# Shaping a minibinder for the ChsH2 zinc ribbon protein

The target is the bacterial ChsH2 rubredoxin-like zinc ribbon domain-containing protein.

Target sequence: MPESIIKGYYENLRKGKLIGNKCKCGGYTFPPTAACEHCGNSETEAIELSGEGALLFVSHSMAPPPNPRFNKIAPYAYGHVCLEEGIYVQAIINGIDIEPESLMKYYEKCPVKVRADIIEAEGLPVLAFKIV

Starting binder sequence: DEILRELKKLAKKFAKEPSKLKRADIKGYIYDKLEQYLKEYKNIPGGIKKLKNIADKLYEMAKKEKNYLKKAITFMMETHLLLILLPYLIKN

Structure prediction before any mutation:
């Protein structure tokens, strides 16, 4: 059962869709899990998220990245995003210059508007974000 | 065993944190830790299987958990671990 949730996550990302869960408590969970991340209730419903959010801070990727799947796309900008739905996501920030001076300028500007930007690593989609 | 004990400690830390933003930071640390376990175990015979067994145990622990925040983070640990394991479970 958990494996089908994982495959669904990747299938939806490949289609450009961010499918999370909405709970009666009013909270959202993304990626989808067996229960609401806010209250633990298992009775949640699938819902498409807007992909819009705010970049709270940005920094340079670790060397090497913690996730080995990202080795070939490193180095990259890495950030903390709060989606409109109130979900905090750490993700690659695509399309920005990663030189220290540039990252400092972005860091000082945060929060800034971002939008989901689906990229690929090792044959699987990756949820990234771009500044808008 | 040692992995599970560490993850249980992190779940407690998550559940005790009143700030939603700080809980998100703890979640990020947990995800980095799970990825570090993958990096360590992916080249050890039976390492991927061991991590899959950890994911299965996390799922069973979360189902029984009464503290809702611990339950939530434990399910998220299981999900993230499966997400990062999938490429290794389907490789030939």
């Amino acid at each position: 059962m958990p494996e089908s949730i994982i495959k669904g996550y990747y299938e939806n990302l490949r289609k450009g869709k961010l499918i999370g869960n909405k709970c009666k408590c009013g909270g959202y969970t993304f990626p989808p899990t067996a229960a609401c991340e806010h209250c633990g209730n298992s009775e949640t419903e699938a819902i498409e998220l807007s992909g819009e959010g705010a970049l709270l801070f940005v920094s340079h990727s670790m060397a090497p990245p913690p996730n080995p799947r990202f080795n070939k796309i490193a180095p990259y900008a890495y950030g903390h995003v709060c989606l409109e739905e109130g979900i905090y996501v750490q993700a690659i920030i695509n399309g920005i210059d990663i030189e220290p001076e540039s990252l400092m300028k972005y860091y000082e500007k945060c929060p800034v508007k971002v939008r989901a930007d689906i990229i690929e690593a090792e044959g699987l989609p990756v949820l990234a974000f771009k500044i808008v | 065993d040692e992995i599970l004990r560490e993850l249980k400690k992190l779940a407690k830390k998550f559940a005790k944190e009143p700030s939603k933003l700080k809980r998100a930071d703890i979640k990020g640390y947990i995800y980095d830790k799970l990825e570090q376990y993958l990096k360590e175990y992916k080249n050890i015979p039976g390492g991927i299987k061991k991590l899959k067994n950890i994911a299965d145990k996390l799922y069973e622990m979360a189902k029984k958990e009464k503290n809702y925040l611990k339950k939530a983070i434990t399910f998220m640990m299981e999900t993230h671990l499966l997400l990062i394991l999938l490429p290794y479970l389907i490789k030939n």

Every structure and outcome here is a computed prediction, and none comes from a binding measurement.

## Helices 2 and 4 against the target's strands and first helix

Step 1. What follows from changing K to R at position 27, in the binder's helix 2?

Prediction: The variant ranks higher and becomes the working design. Both side chains form a salt bridge with target E37 and a hydrogen bond to the backbone of target Y88, so the local contacts do not explain the gain. Adjustments elsewhere may contribute, including a new hydrogen bond from binder D25 to target H80.

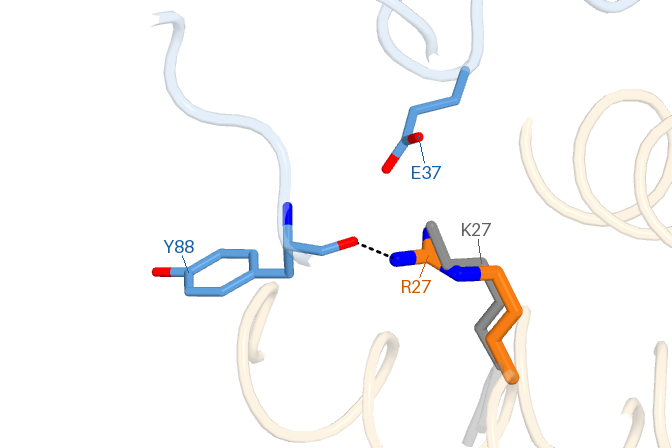
K to R at position 27, with the old side chain in gray, the new one in orange and target E37 and Y88 in blue. The close-ups each come from a single predicted structure, whose polar contacts are dashed; some don't hold up in repeat predictions, and the text doesn't count them.

Step 2. How does L to Y at position 86, in helix 4, fare?

Prediction: It ranks higher and is kept. Leucine lies against I6, K7 and Y10 of the target's first helix. Tyrosine retains those contacts and also reaches target L124, suggesting that the longer aromatic side chain usefully spans the helix and a neighboring loop.

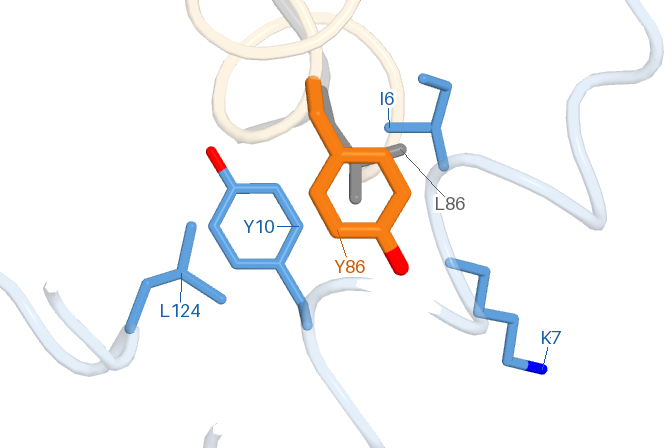
L to Y at position 86, with target I6, K7, Y10 and L124.

Step 3. What if G to F at position 28, in helix 2, comes with Y to G at position 68, in helix 4?

Prediction: The pair ranks higher, and both substitutions carry forward. Binder G28 only grazes target Q90, whereas F28 covers the strand residues H80, Y88, V89 and Q90. Binder position 68 gives up its packing against target H38 and C39. The newly covered strand surface is the likelier source of the gain, though neither substitution is tested alone.

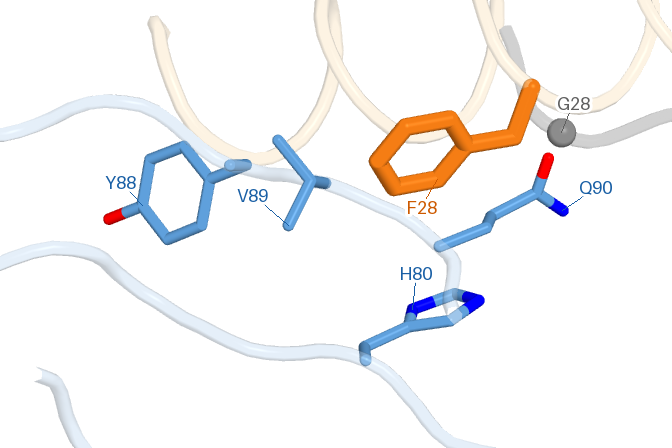
G to F at position 28, with target H80, Y88, V89 and Q90.

## Along the target's loops

Step 4. What comes of A to S at position 24, D to T at position 32 and M to V at position 76?

Prediction: The ranking is about level, and the working design stays. On helix 2, S24 adds a hydrogen bond to target H80 and T32 meets target P66. On helix 4, the shorter V76 loses most of methionine's contact with target T33 and E37. These gains and losses may cancel.

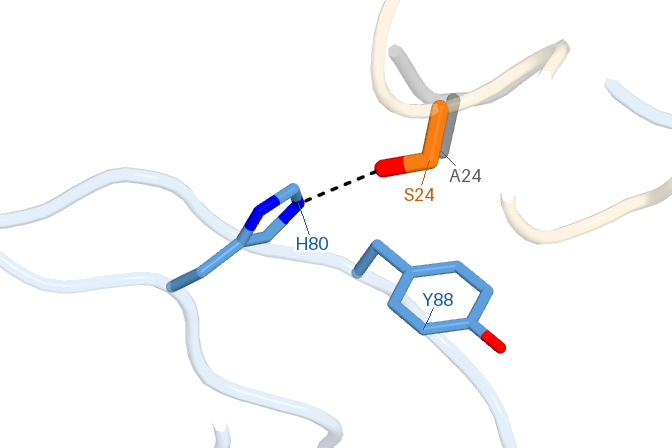
A to S at position 24, with target H80 and Y88.

Step 5. Does E to D at position 35, in helix 2, make a difference?

Prediction: It ranks about the same and is not adopted. Aspartate keeps the negative charge and the contact with target P66, and also touches N67. This loop seems to accept either length of acidic side chain.

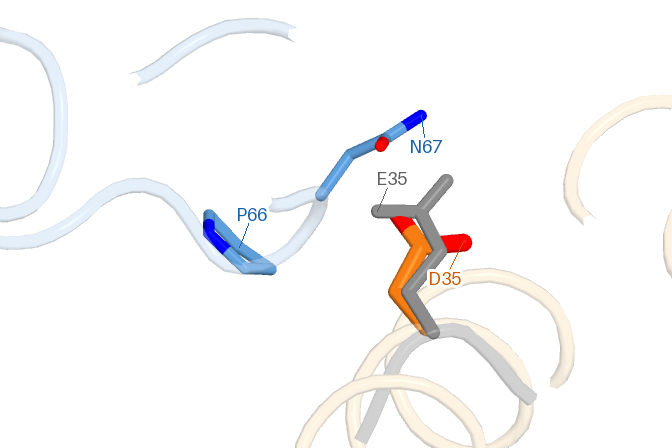
E to D at position 35, with target P66 and N67.

Step 6. How do L to M at position 38 and G to L at position 68 fare together?

Prediction: They rank lower and are set aside. In helix 2, M38 rests against target P68 just as leucine does. Binder L68 gains contact with target G40, but binder K71 loses it, and binder K20 lets go of target G86 and Y88. Those losses may outweigh the new contact, though either substitution could be responsible.

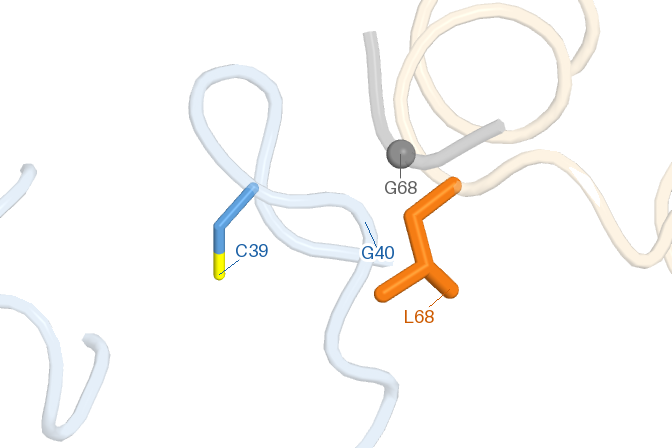
G to L at position 68, with target C39 and G40.

Step 7. What about F to T at position 75 with M to Y at position 76, both in helix 4?

Prediction: This variant ranks lower, leaving the working design unchanged. T75 still meets target A34 and A35, but offers less nonpolar surface than phenylalanine. Y76 finds no stable partner, whereas methionine lies against target T33 and E37. Thinner coverage of this loop is a plausible cause.

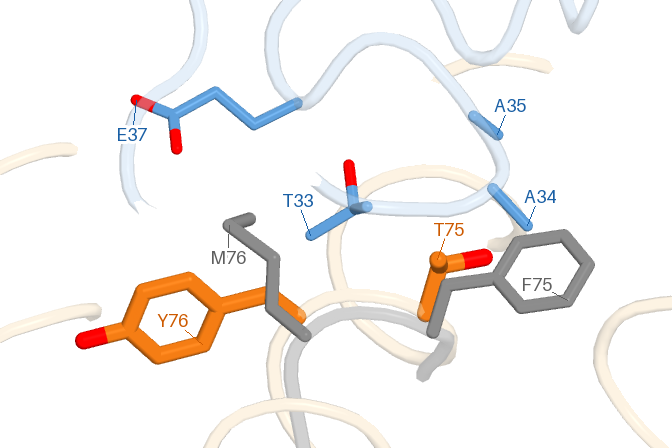
F to T at position 75 and M to Y at position 76, with target T33, A34, A35 and E37.

Step 8. Where do E to D at position 35, F to D at position 75 and L to G at position 82 leave the design?

Prediction: It ranks lower, and none of them is kept. D35 again touches target P66 and N67. D75 trades the ring's packing for hydrogen bonds to the backbone of target A34 and A35, while G82 in helix 4 gives up leucine's close fit to target P2 and I6. Taking a carboxylate out of water is costly, so D75 is a reasonable suspect, but its effect is not isolated.

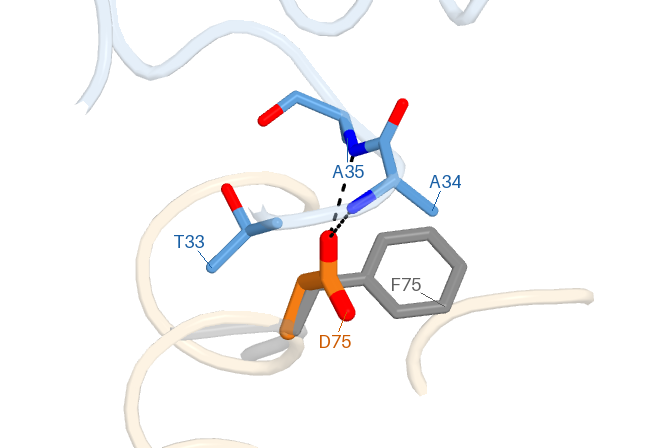
F to D at position 75, with target T33, A34 and A35.

Step 9. What follows from P to F at position 87, in helix 4?

Prediction: The design ranks far lower, so proline stays. P87 sits against target R69 and L124, while phenylalanine meets G123 and L124, and the binder shifts on the target. Binder F28 loses target H80 and Y88, and binder E35 leaves target P66. The large ring apparently cannot fit without disturbing helix 2's contacts.

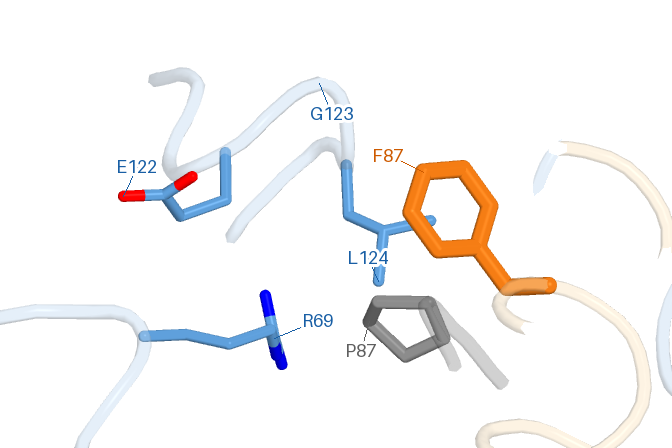
P to F at position 87, with target R69, E122, G123 and L124.

## The target's strands, N-terminus and nearby loops

Step 10. What happens with D to Y at position 25 and R to K at position 27, both in helix 2?

Prediction: The combination ranks higher and becomes the working design. Y25 settles against target H80, which aspartate only skims at this stage. K27 keeps the hydrogen bond to the backbone of target Y88 and restores the salt bridge to target E37, which R27 no longer makes. Since lysine ranks below arginine in step 1, the added ring may matter more, though the surroundings have also changed.

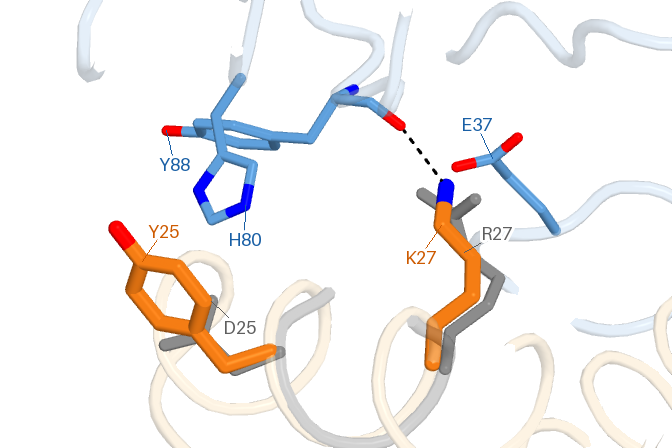
R to K at position 27 and D to Y at position 25, with target E37, H80 and Y88.

Step 11. How does the design respond to K to S at position 39, E to G at position 78 and L to G at position 82?

Prediction: It ranks higher, and all three are carried forward. In helix 2, K39 hardly engages the target's proline-rich loop, while S39 forms a hydrogen bond to the backbone of target P66. The helix 4 glycines give up packing against target P2 and I6, but helix 3 gains contacts: A55 and D56 with target M1, and Y59 with target I5. Smaller side chains may let the target's N-terminus settle there. G82 also appears in the lower-ranked step 8, so it cannot be called helpful by itself.

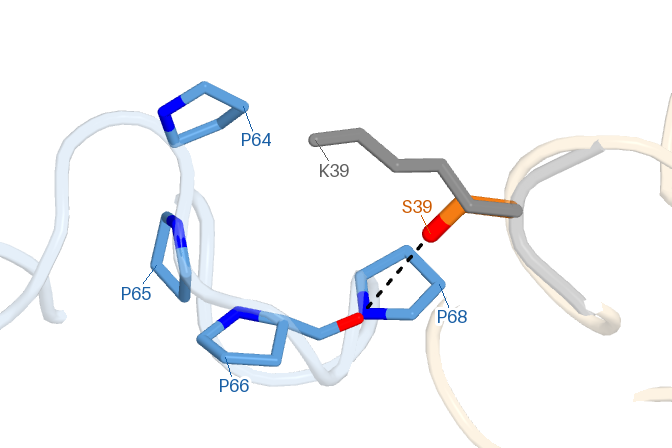
K to S at position 39, with target P64, P65, P66 and P68.

Step 12. What results from E to D at position 35, K to L at position 52 and F to D at position 75?

Prediction: The set ranks lower and is dropped. L52 in helix 3 gains contact with target M1, but D35 lacks the hydrogen bond that glutamate now makes to the backbone of target N67. D75 bonds to the backbone of target A34 and loses A35, while binder Y59 loses target I5, T33 and A34. As in step 8, a charge at position 75 may suit this patch poorly.

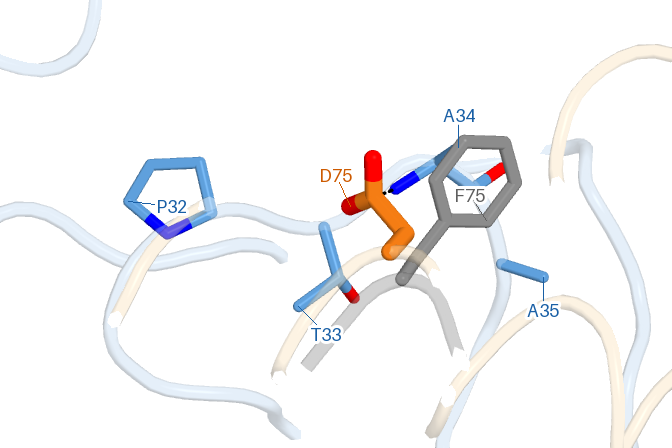
F to D at position 75, with target P32, T33, A34 and A35.

Step 13. What does D to I at position 56, in helix 3, do?

Prediction: The rank is essentially unchanged, and aspartate is retained. Isoleucine cannot make the side-chain hydrogen bond to the backbone of target M1 and only brushes that residue. A bond to a potentially mobile chain end probably contributes little.

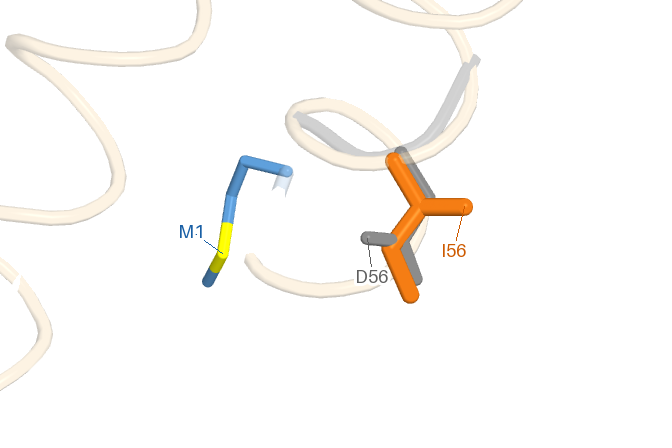
D to I at position 56, with target M1.

## Around the target loop from P31 to H38

Step 14. How do L to F at position 69 and L to N at position 83, both in helix 4, compare with the working design?

Prediction: They rank about level with it and are not kept. F69 makes fuller contact with target H38. N83 keeps target Y9 and the hydrogen bond from its own backbone to target Y10, but loses leucine's contacts with target I6 and P31. One change may offset the other, or both may be minor.

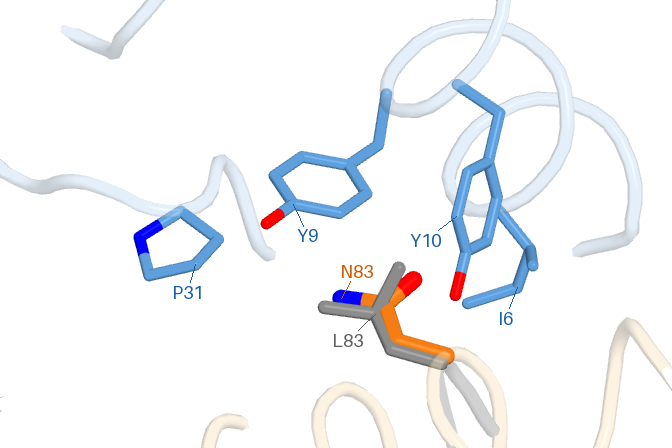
L to N at position 83, with target I6, Y9, Y10 and P31.

Step 15. What if Y to F at position 59, in helix 3, joins T to H at position 79, in helix 4?

Prediction: The result ranks lower, and neither is adopted. Binder Y59 and T79 each form a hydrogen bond with target T33, and their replacements do not. F59 also loses target I5 and A34, while H79 turns to target I6, Y9 and P31. That new packing seems not to repay the losses around T33.

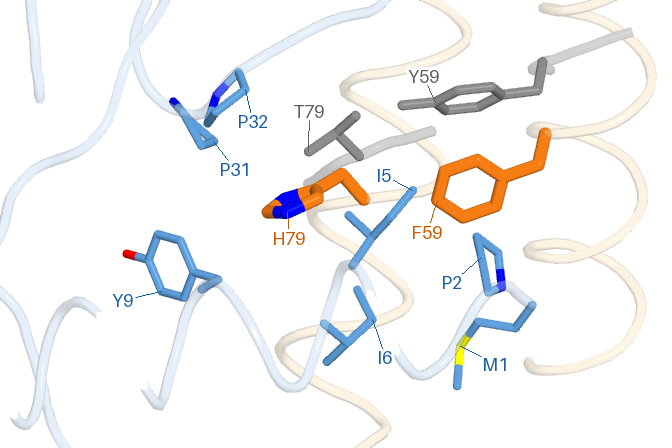
Y to F at position 59 and T to H at position 79, with target M1, P2, I5, I6, Y9, P31 and P32.

Step 16. And if Y to F at position 59 is paired with E to D at position 35?

Prediction: This too ranks lower, so the working design stands. F59 keeps only target M1 and P2, and binder F75 and T79 also lose their hydrogen bonds to target T33. The tyrosine hydroxyl may therefore organize this polar cluster. D35 is neutral in step 5, but here it costs a hydrogen bond to the backbone of target N67 and could share responsibility.

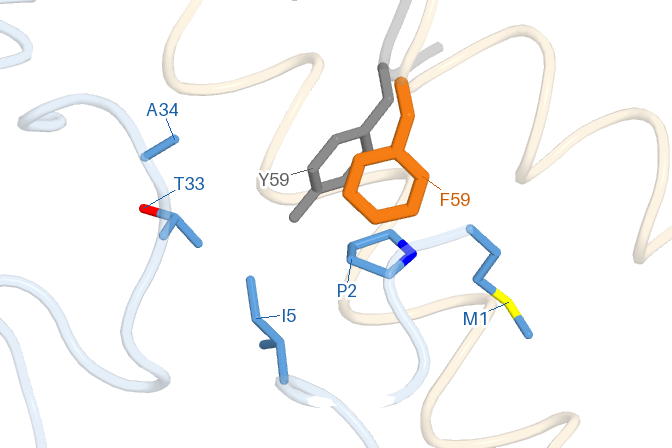
Y to F at position 59, with target M1, P2, I5, T33 and A34.

Step 17. What is the effect of K to I at position 27, in helix 2?

Prediction: The ranking hardly moves, and lysine stays. Isoleucine makes no lasting target contact, giving up both the salt bridge to E37 and the hydrogen bond to the Y88 backbone. A new hydrogen bond from binder D32 to target Q90 may compensate, or lysine's contacts may be worth less than they appear.

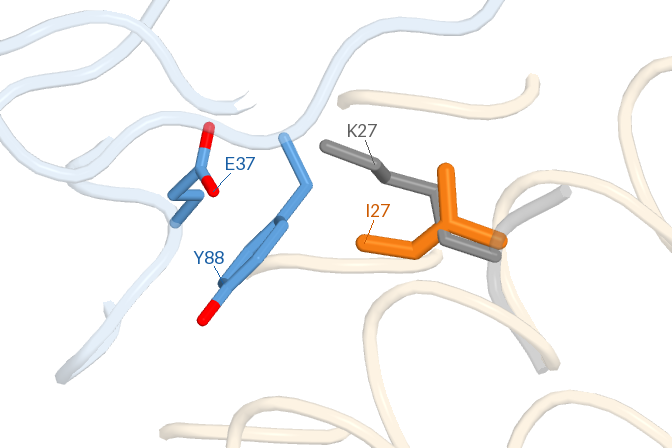
K to I at position 27, with target E37 and Y88.

## The whole interface

The best design overall is the one from step 11, which ranks far higher than the start and has a confidently predicted interface. It carries Y25, F28, S39, G68, G78, G82 and Y86, with position 27 back at lysine.

Final binder sequence: DEILRELKKLAKKFAKEPSKLKRAYIKFYIYDKLEQYLSEYKNIPGGIKKLKNIADKLYEMAKKEKNGLKKAITFMMGTHLGLILYPYLIKN

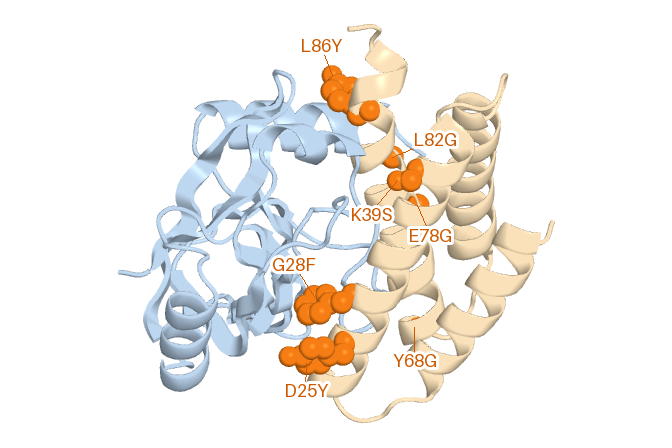
The final complex, with the target in pale blue, the binder in pale orange and side chains that differ from the start as orange spheres.

On binder helix 2, the predictions favor aromatic side chains at positions 25 and 28, over target H80 and the strand from Y88 to Q90. They also favor a design with a small hydrogen-bond donor at 39, beside target P66, and glycines at 78 and 82, near the target's N-terminus. Each of these preferences rests on combined substitutions.

On helices 3 and 4, the clearest evidence is for tyrosine at 86, spanning the target's first helix and L124, and for keeping compact proline at 87. Hydroxyl-bearing Y59 and T79 appear to suit target T33, with nonpolar F75 and M76 covering target A34, A35 and E37. Binder L83 lies broadly against the target, though a need for leucine is not established, and the polar contacts at 27 and 56 appear replaceable.

The predictions most strongly disfavor a bulky ring at binder position 87. They also go against combinations that put a small polar or charged residue at 75 or remove the hydroxyl at 59.